Our target was a ChrR-like cupin domain-containing protein from Streptomycetaceae.

The target sequence: MTDLPKGWDIAHDGELAGTEWIPWGTDGRARAKIAARADGYHVAVVEAEPGYRTDPHIHENTEFFYLIEGRVSNQGHTITAGGLFAAAVGSEHNDFVAETKVKYLSIFKL

The starting nanobody, numbered sequentially along its chain: QVQLVETGGGLVQPGGSLRLSCTASGFTGTPGIMTWYRQAPGKQRELVAVIFSDLSYINYTDSVRGRFTISRDNTKNMVYLQMNSLKPEDTAVYYCNVNQTSSWGQGTQVTVSS

Folding the sequences together gives this model.
Amino acid sequence: MTDLPKGWDIAHDGELAGTEWIPWGTDGRARAKIAARADGYHVAVVEAEPGYRTDPHIHENTEFFYLIEGRVSNQGHTITAGGLFAAAVGSEHNDFVAETKVKYLSIFKL
Amino acid sequence: QVQLVETGGGLVQPGGSLRLSCTASGFTGTPGIMTWYRQAPGKQRELVAVIFSDLSYINYTDSVRGRFTISRDNTKNMVYLQMNSLKPEDTAVYYCNVNQTSSWGQGTQVTVSS
């Protein structure tokens, strides 16, 4: 392993494969790996089963989302693979449902 | 419904210690992420500490690093905050959370005063 440049975090495919899954959300249908971190942000790779719902929340920090595989219903809008959103500080997130098995990136700060 | 109950707050002199506890219920399994936040009068709620279920990540806001320790008991869905070397600027209502839900408990008041 070579040292990373200062301030950089890089997740190569092999390292990500060895990263532990943690439960995601509270409904038991999702799991995540945290692939990278910078400036308090986490880049999570999330896998979820059909019917997964995120826990309702208000964004304390901007969240970015990118759908790698599948289809979600989010805040009344359908997003399919390749689609994305950005949700600003103060916005409410209360209607996210995986309509299929999904894989996505969630980029968030706690 | 997610329910969060914080306990362990109180009045303590500067340099003192307190241990906060949080019980989380209303869901199945173990929350992947548990956090402590605090809110002082007239300020926004701020992150204090975070701990992941597999203990792969534990982090703190800079102002408490080295003084506060977060831990969790996954068998009881509890999260703790050991607060040492308390300062007047730590005075706040402390809240726990799981997976960033908008369900909040009543919090527990910590007051550090001479």

All the structures and binding effects here were computed, and it would take experiments to confirm them.

Let's begin with F27R, in the binder's CDR1, where Phe27 rested against the target's Thr26. In terms of predicted binding, this was a large step backward from the running best, our starting design. No reliable bound structure emerged. A flexible, charged arginine was probably a poor substitute for a ring in that packing role.

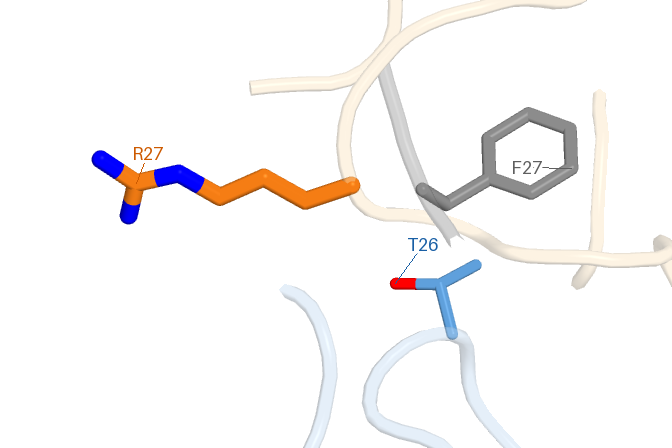
F27R laid onto the earlier design's pose near target Thr26, with the old side chain gray, the new one orange and target residues blue. Only one of the repeated predictions is pictured each time, with dashes for its possible hydrogen bonds; some don't hold up in repeat predictions, and the text doesn't count them.

Next came Q100D in CDR3, where Gln100 lay against the target's Phe108 and Leu110. This variant was expected to bind far less tightly than the running best, and its position on the target was uncertain. Aspartate is costly to strip of water, which may explain its trouble beside two hydrophobic residues.

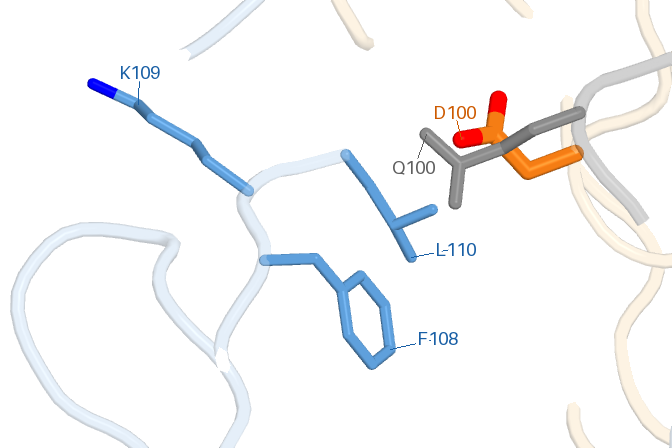
Q100D beside target Phe108, Lys109 and Leu110.

T30E changed a CDR1 threonine that only grazed the target's Pro23. With this edit applied, modelled binding was sharply reduced, and the complex could not be placed with confidence. So faint a contact hardly explained the loss, although the added charge may have been unwelcome.

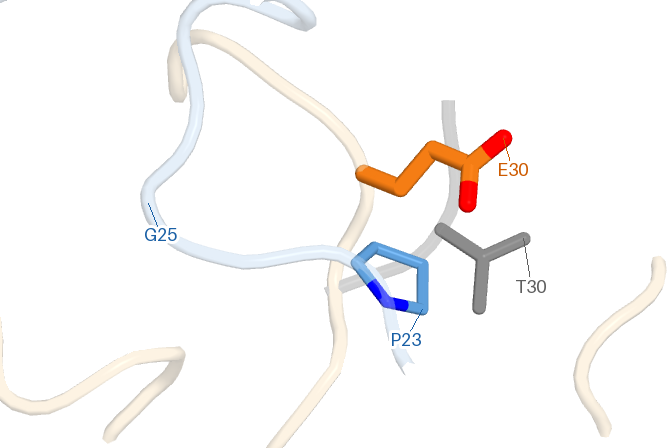
T30E laid onto the earlier design's pose near target Pro23 and Gly25.

F27W enlarged the binder's ring next to target Thr26. When assessed, this design underperformed the running best in predicted binding. Trp27 reached target Gly25 as well as Thr26, and binder Thr101 gained a hydrogen bond to target Asp55, but binder Ser102 lost its backbone-to-backbone hydrogen bond with target Pro56. Perhaps the larger ring nudged CDR3, though these contacts alone did not settle the cause.

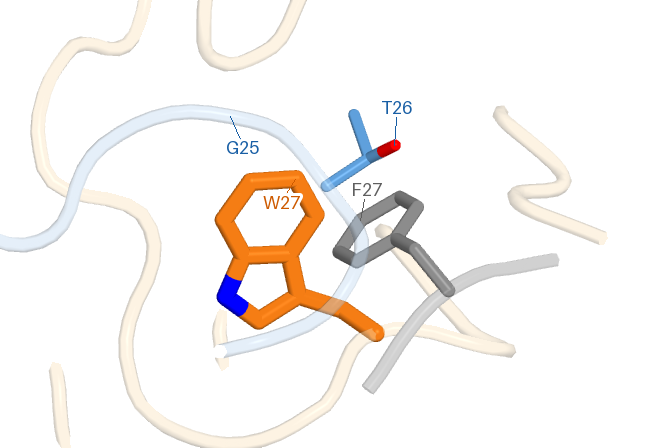
F27W beside target Gly25 and Thr26.

Now to CDR2 and Y57K. The binder's Tyr57 leaned on Arg37 and His42, both in target strands. Here, computed binding stayed put. Lys57 packed against target Ile34 and Arg37, bringing two positive charges close, and the backbone pairing of binder Ser102 with target Pro56 again disappeared. Lysine's hydrocarbon stem may have supplied enough packing to compensate. We still had the starting design as the running best.

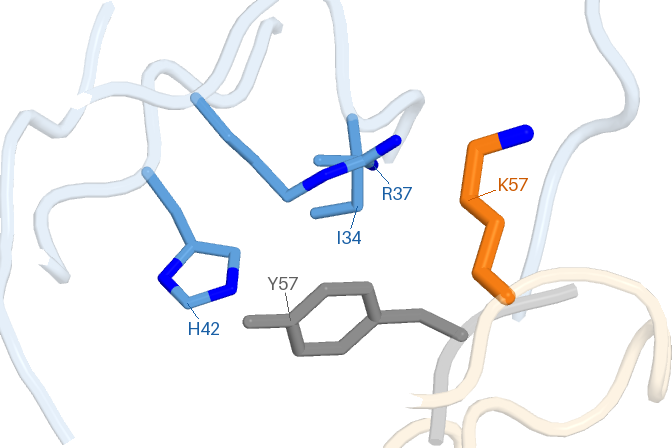
Y57K among target Ile34, Arg37 and His42.

The next design combined G32P and S102R. In CDR1, Gly32 brushed the target's Ile22 and Pro23, while in CDR3, Ser102 hydrogen-bonded to target Pro56 and packed against His57. In silico, the pair lowered affinity greatly and left no dependable pose. Proline could have strained the loop, or arginine could have crowded the interface; we could not separate the two.

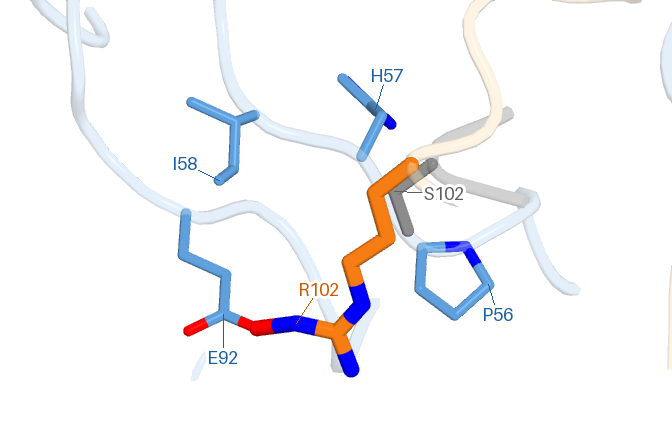
S102R near target Pro56, His57, Ile58 and Glu92.

T30L and Q100Y also came together, replacing the threonine at the fringe of target Pro23 and the glutamine on target Phe108 and Leu110. For predicted binding, this was neither a gain nor a loss. Leu30 remained peripheral, while Tyr100 kept both partners and added target Trp24. A ring seemed acceptable on this hydrophobic patch, but the extra contact brought the pair no net benefit, and neither edit was kept.

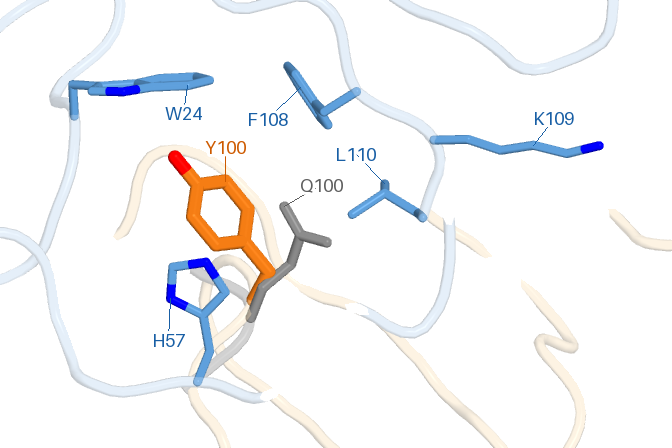
Q100Y with target Trp24, His57, Phe108 and Leu110.

T30S and G32L altered two CDR1 residues that lightly touched target Pro23, with Gly32 also skimming target Ile22. The variant was predicted to bind much less tightly than the running best, with no trustworthy placement. Leucine may have been too bulky for the glycine's spot, but the serine could also have contributed.

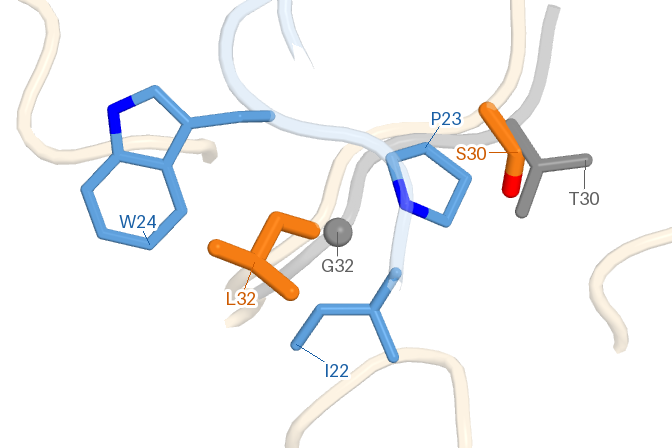
G32L and T30S near target Ile22, Pro23 and Trp24.

T101Y replaced the CDR3 threonine that sat against Asp55 in a target loop. With it applied, predicted binding was enhanced. Tyr101 still packed on Asp55, while binder Ile33 traded target Phe108 for Ile22, and binder Ser102 lost its backbone pairing with target Pro56. The broad ring plausibly covered the loop better than threonine had. This design became the running best.

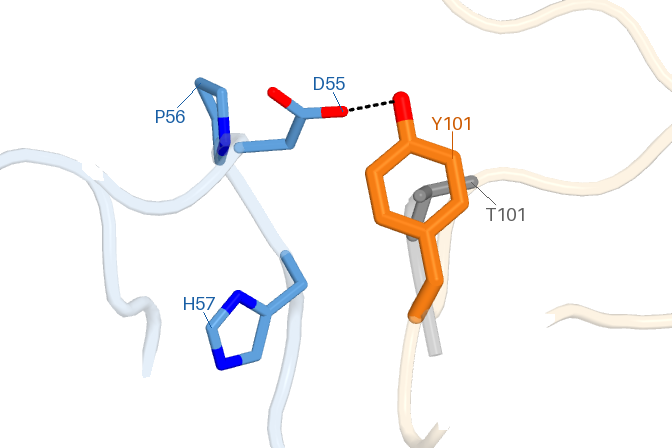
T101Y beside target Asp55, Pro56 and His57.

On that background came F27W with T28V. Phe27 contacted target Thr26, and its CDR1 neighbor Thr28 made a backbone hydrogen bond to that residue while packing on target Asp27 and Gly28. In the predictions, this binder performed like the running best. Val28 preserved all of threonine's contacts, suggesting that the hydroxyl was dispensable. Trp27 again added target Gly25, and binder Asn99 picked up target Trp24. Either valine or the new background might have offset tryptophan's earlier cost. Neither edit went forward.

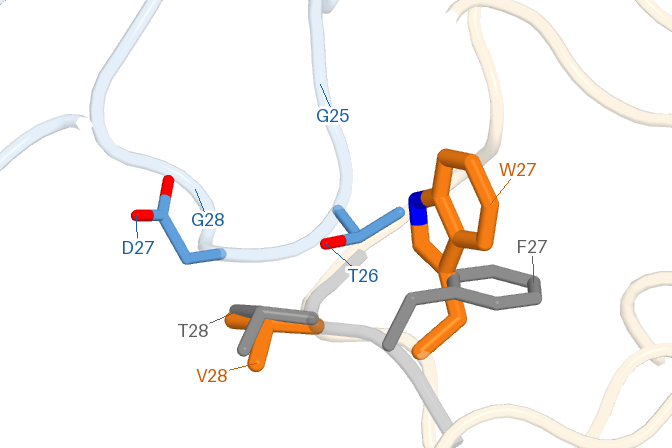
T28V and F27W along target Gly25, Thr26, Asp27 and Gly28.

Then we had Y57F with Y101R, changing the tyrosine on target Arg37 and His42 and the one on target Asp55. Computed binding went down steeply, and no convincing complex formed. Arginine next to aspartate sounds attractive, but losing the ring at binder position 101 may have mattered more. That remained an inference, since position 57 lost its hydroxyl at the same time.

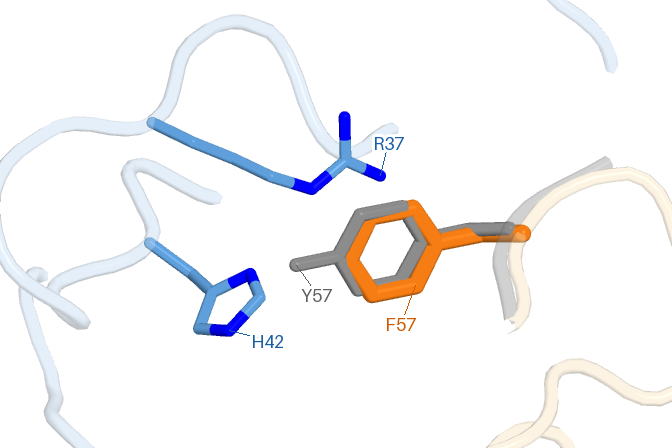
Y57F laid onto the earlier design's pose near target Arg37 and His42.

Consider T28I with N99Y. Thr28 was still bonded to the backbone of target Thr26 and lying on Asp27 and Gly28, while Asn99 in CDR3 made only glancing contact with target Trp24, Gly25 and Leu110. In silico, these edits raised affinity. Ile28 kept the packing without the hydrogen bond, and Tyr99 settled against target Trp24, Phe108 and Leu110.

The neighbors adjusted too. The binder's Ile33 swapped target Trp24 for Phe108, its Phe52 reached target His42, and its Tyr101 reached target Thr26. Framework residues Val2 and Tyr37 let go of target Thr26 and Leu110, respectively. Filling a hydrophobic patch with a ring was a plausible explanation, but neither edit was tested alone. Both joined the running best.

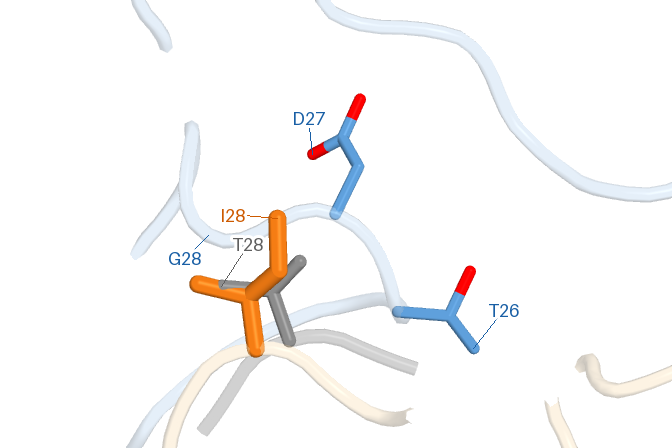
T28I beside target Thr26, Asp27 and Gly28.

S102G removed a CDR3 side chain that by now scarcely met the target's Asp55 and Pro56. In terms of modelled binding, it was an improvement over the running best. The backbone of Gly102 hydrogen-bonded to target Asp55, and binder Gln100 gained contact with target Trp24. Glycine's small size and flexibility probably let the main chain approach the aspartate. We carried this edit forward.

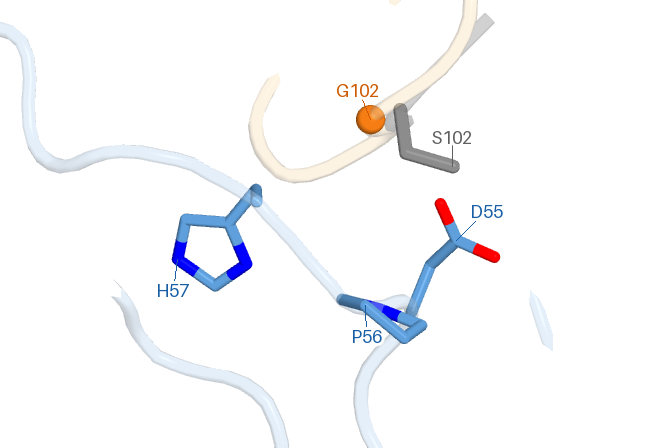
S102G near target Asp55, Pro56 and His57.

G32N and F52L changed the glycine skimming target Ile22 and Pro23, and the CDR2 phenylalanine spanning target Ile22, Ile34 and His42. This variant was expected to bind far less tightly than the running best. Asn32 met target Trp24, but Leu52 held on to Ile22 alone. Binder Ile33 shifted from target Ile22 to Trp24, which binder Gln100 no longer touched. Leucine apparently lacked the ring's reach, although every design that replaced Gly32 had fared badly, so either edit could have been responsible.

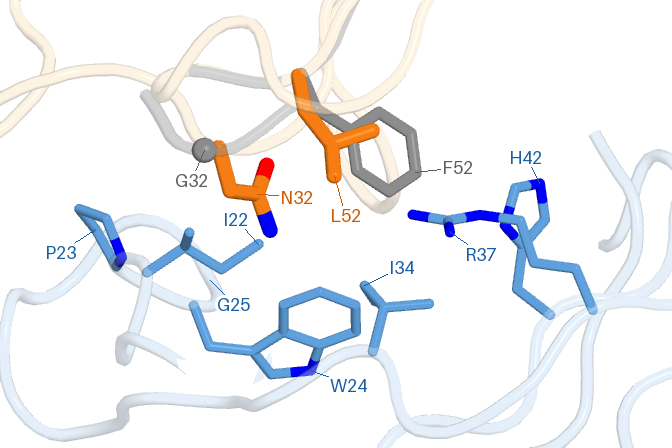
F52L and G32N with target Ile22, Trp24, Ile34 and His42.

S53P replaced a CDR2 serine at the edge of target Ile22 and Pro23. With this edit, predicted binding was maintained. The new proline packed against both, while binder Gln100 gained a hydrogen bond to the backbone of target Gly25 and lost contact with target His57. These small exchanges may have cancelled out, and the serine stayed.

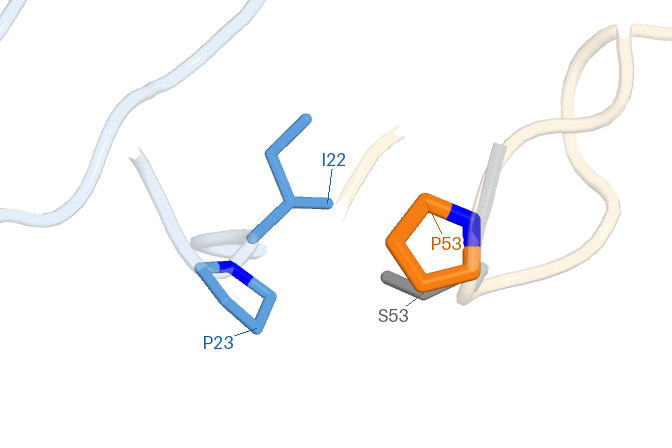
S53P beside target Ile22 and Pro23.

D54K reversed a charge in CDR2, where Asp54 rested on target Ile22 and sat near the similarly negative target Glu20. By computation, this binder performed like the running best. Lys54 only brushed target Glu20 and Trp21, and binder Thr35 gained contact with target Leu110. Relief from repulsion may have been offset by the lost Ile22 packing, so we kept the aspartate.

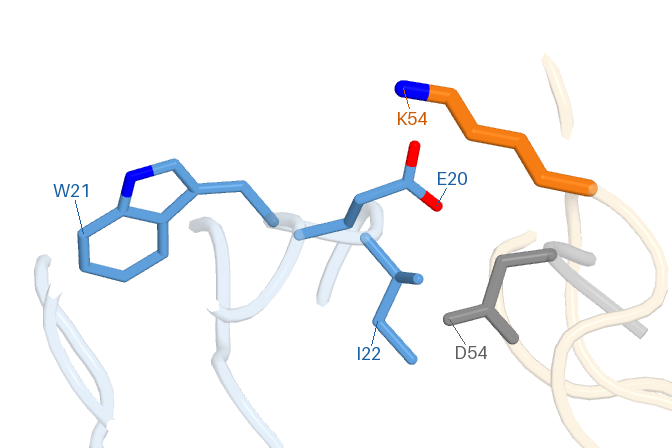
D54K near target Glu20, Trp21 and Ile22.

Q100Y then appeared on its own, with Gln100 now lying against target Trp24 and His57. Predicted binding went down. Tyr100 kept both contacts and added a hydrogen bond to target Glu63, but binder Gly102 lost its bond to target Asp55. With tyrosines already at binder positions 99 and 101, another ring may have displaced the loop, which would fit its having been tolerated earlier. The glutamine remained.

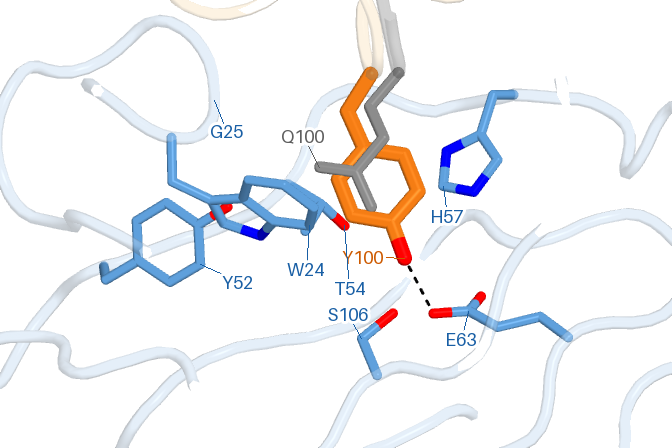
Q100Y with target Trp24, His57 and Glu63.

Y57R replaced the binder's tyrosine on target Arg37 and His42. In silico, it left affinity essentially unaltered. Arg57 packed on target Ile34 and hydrogen-bonded to its backbone, but also stood close to the positive target Arg37. As with lysine, new contacts seemed to balance the lost ring and the repulsion, and the edit was not kept.

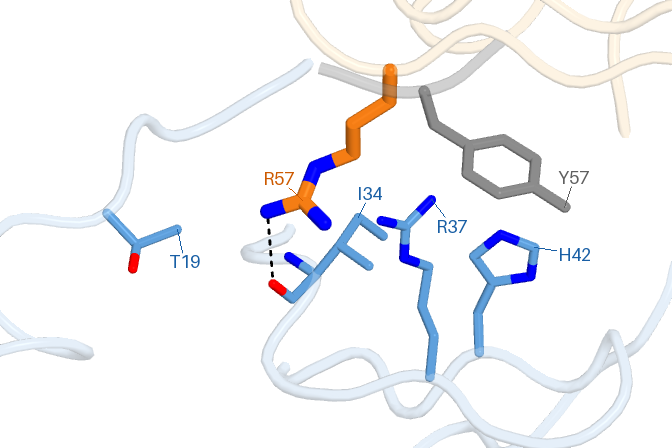
Y57R among target Ile34, Arg37 and His42.

The best design overall carried T28I, N99Y, T101Y and S102G. It had a confidently modelled interface and was predicted to bind far better than the starting nanobody.

Its sequence: QVQLVETGGGLVQPGGSLRLSCTASGFIGTPGIMTWYRQAPGKQRELVAVIFSDLSYINYTDSVRGRFTISRDNTKNMVYLQMNSLKPEDTAVYYCNVYQYGSWGQGTQVTVSS

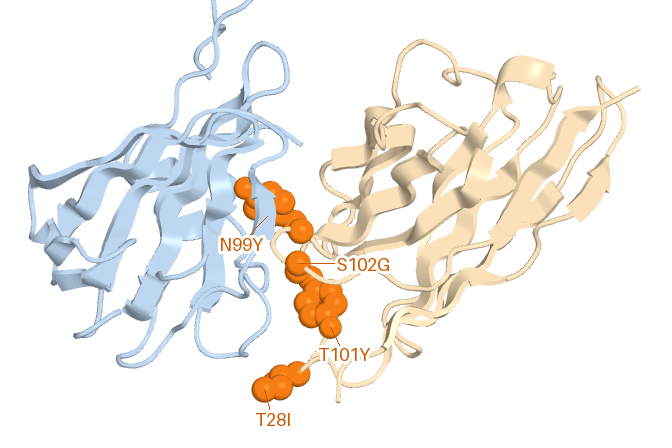
The whole final complex, with the target pale blue, the binder pale orange and the side chains that differ from the start as orange spheres.

So what did this target want? The predictions favored hydrophobic cover for its Trp24, Phe108 and Leu110, shared among the binder's Tyr99, Ile33, Leu47 and Val50, with a neutral Gln100 against target Trp24 and His57. At target Asp55, they favored a ring at binder position 101 and a glycine at 102 offering its backbone. The binder's Phe27 and Ile28 lined the target loop from Thr26 to Gly28, and its Phe52 bridged target Ile22, Ile34 and His42. Binder positions 53, 54 and 57 were more forgiving.

The predictions argued against arginine at binder position 27, glutamate at 30, aspartate at 100, and a third consecutive tyrosine in CDR3. They also favored keeping the binder's Gly32 and Phe52, though that evidence came only from paired edits. And they gave no reason to chase an extra hydrogen bond or a complementary charge at the expense of contacts already in place.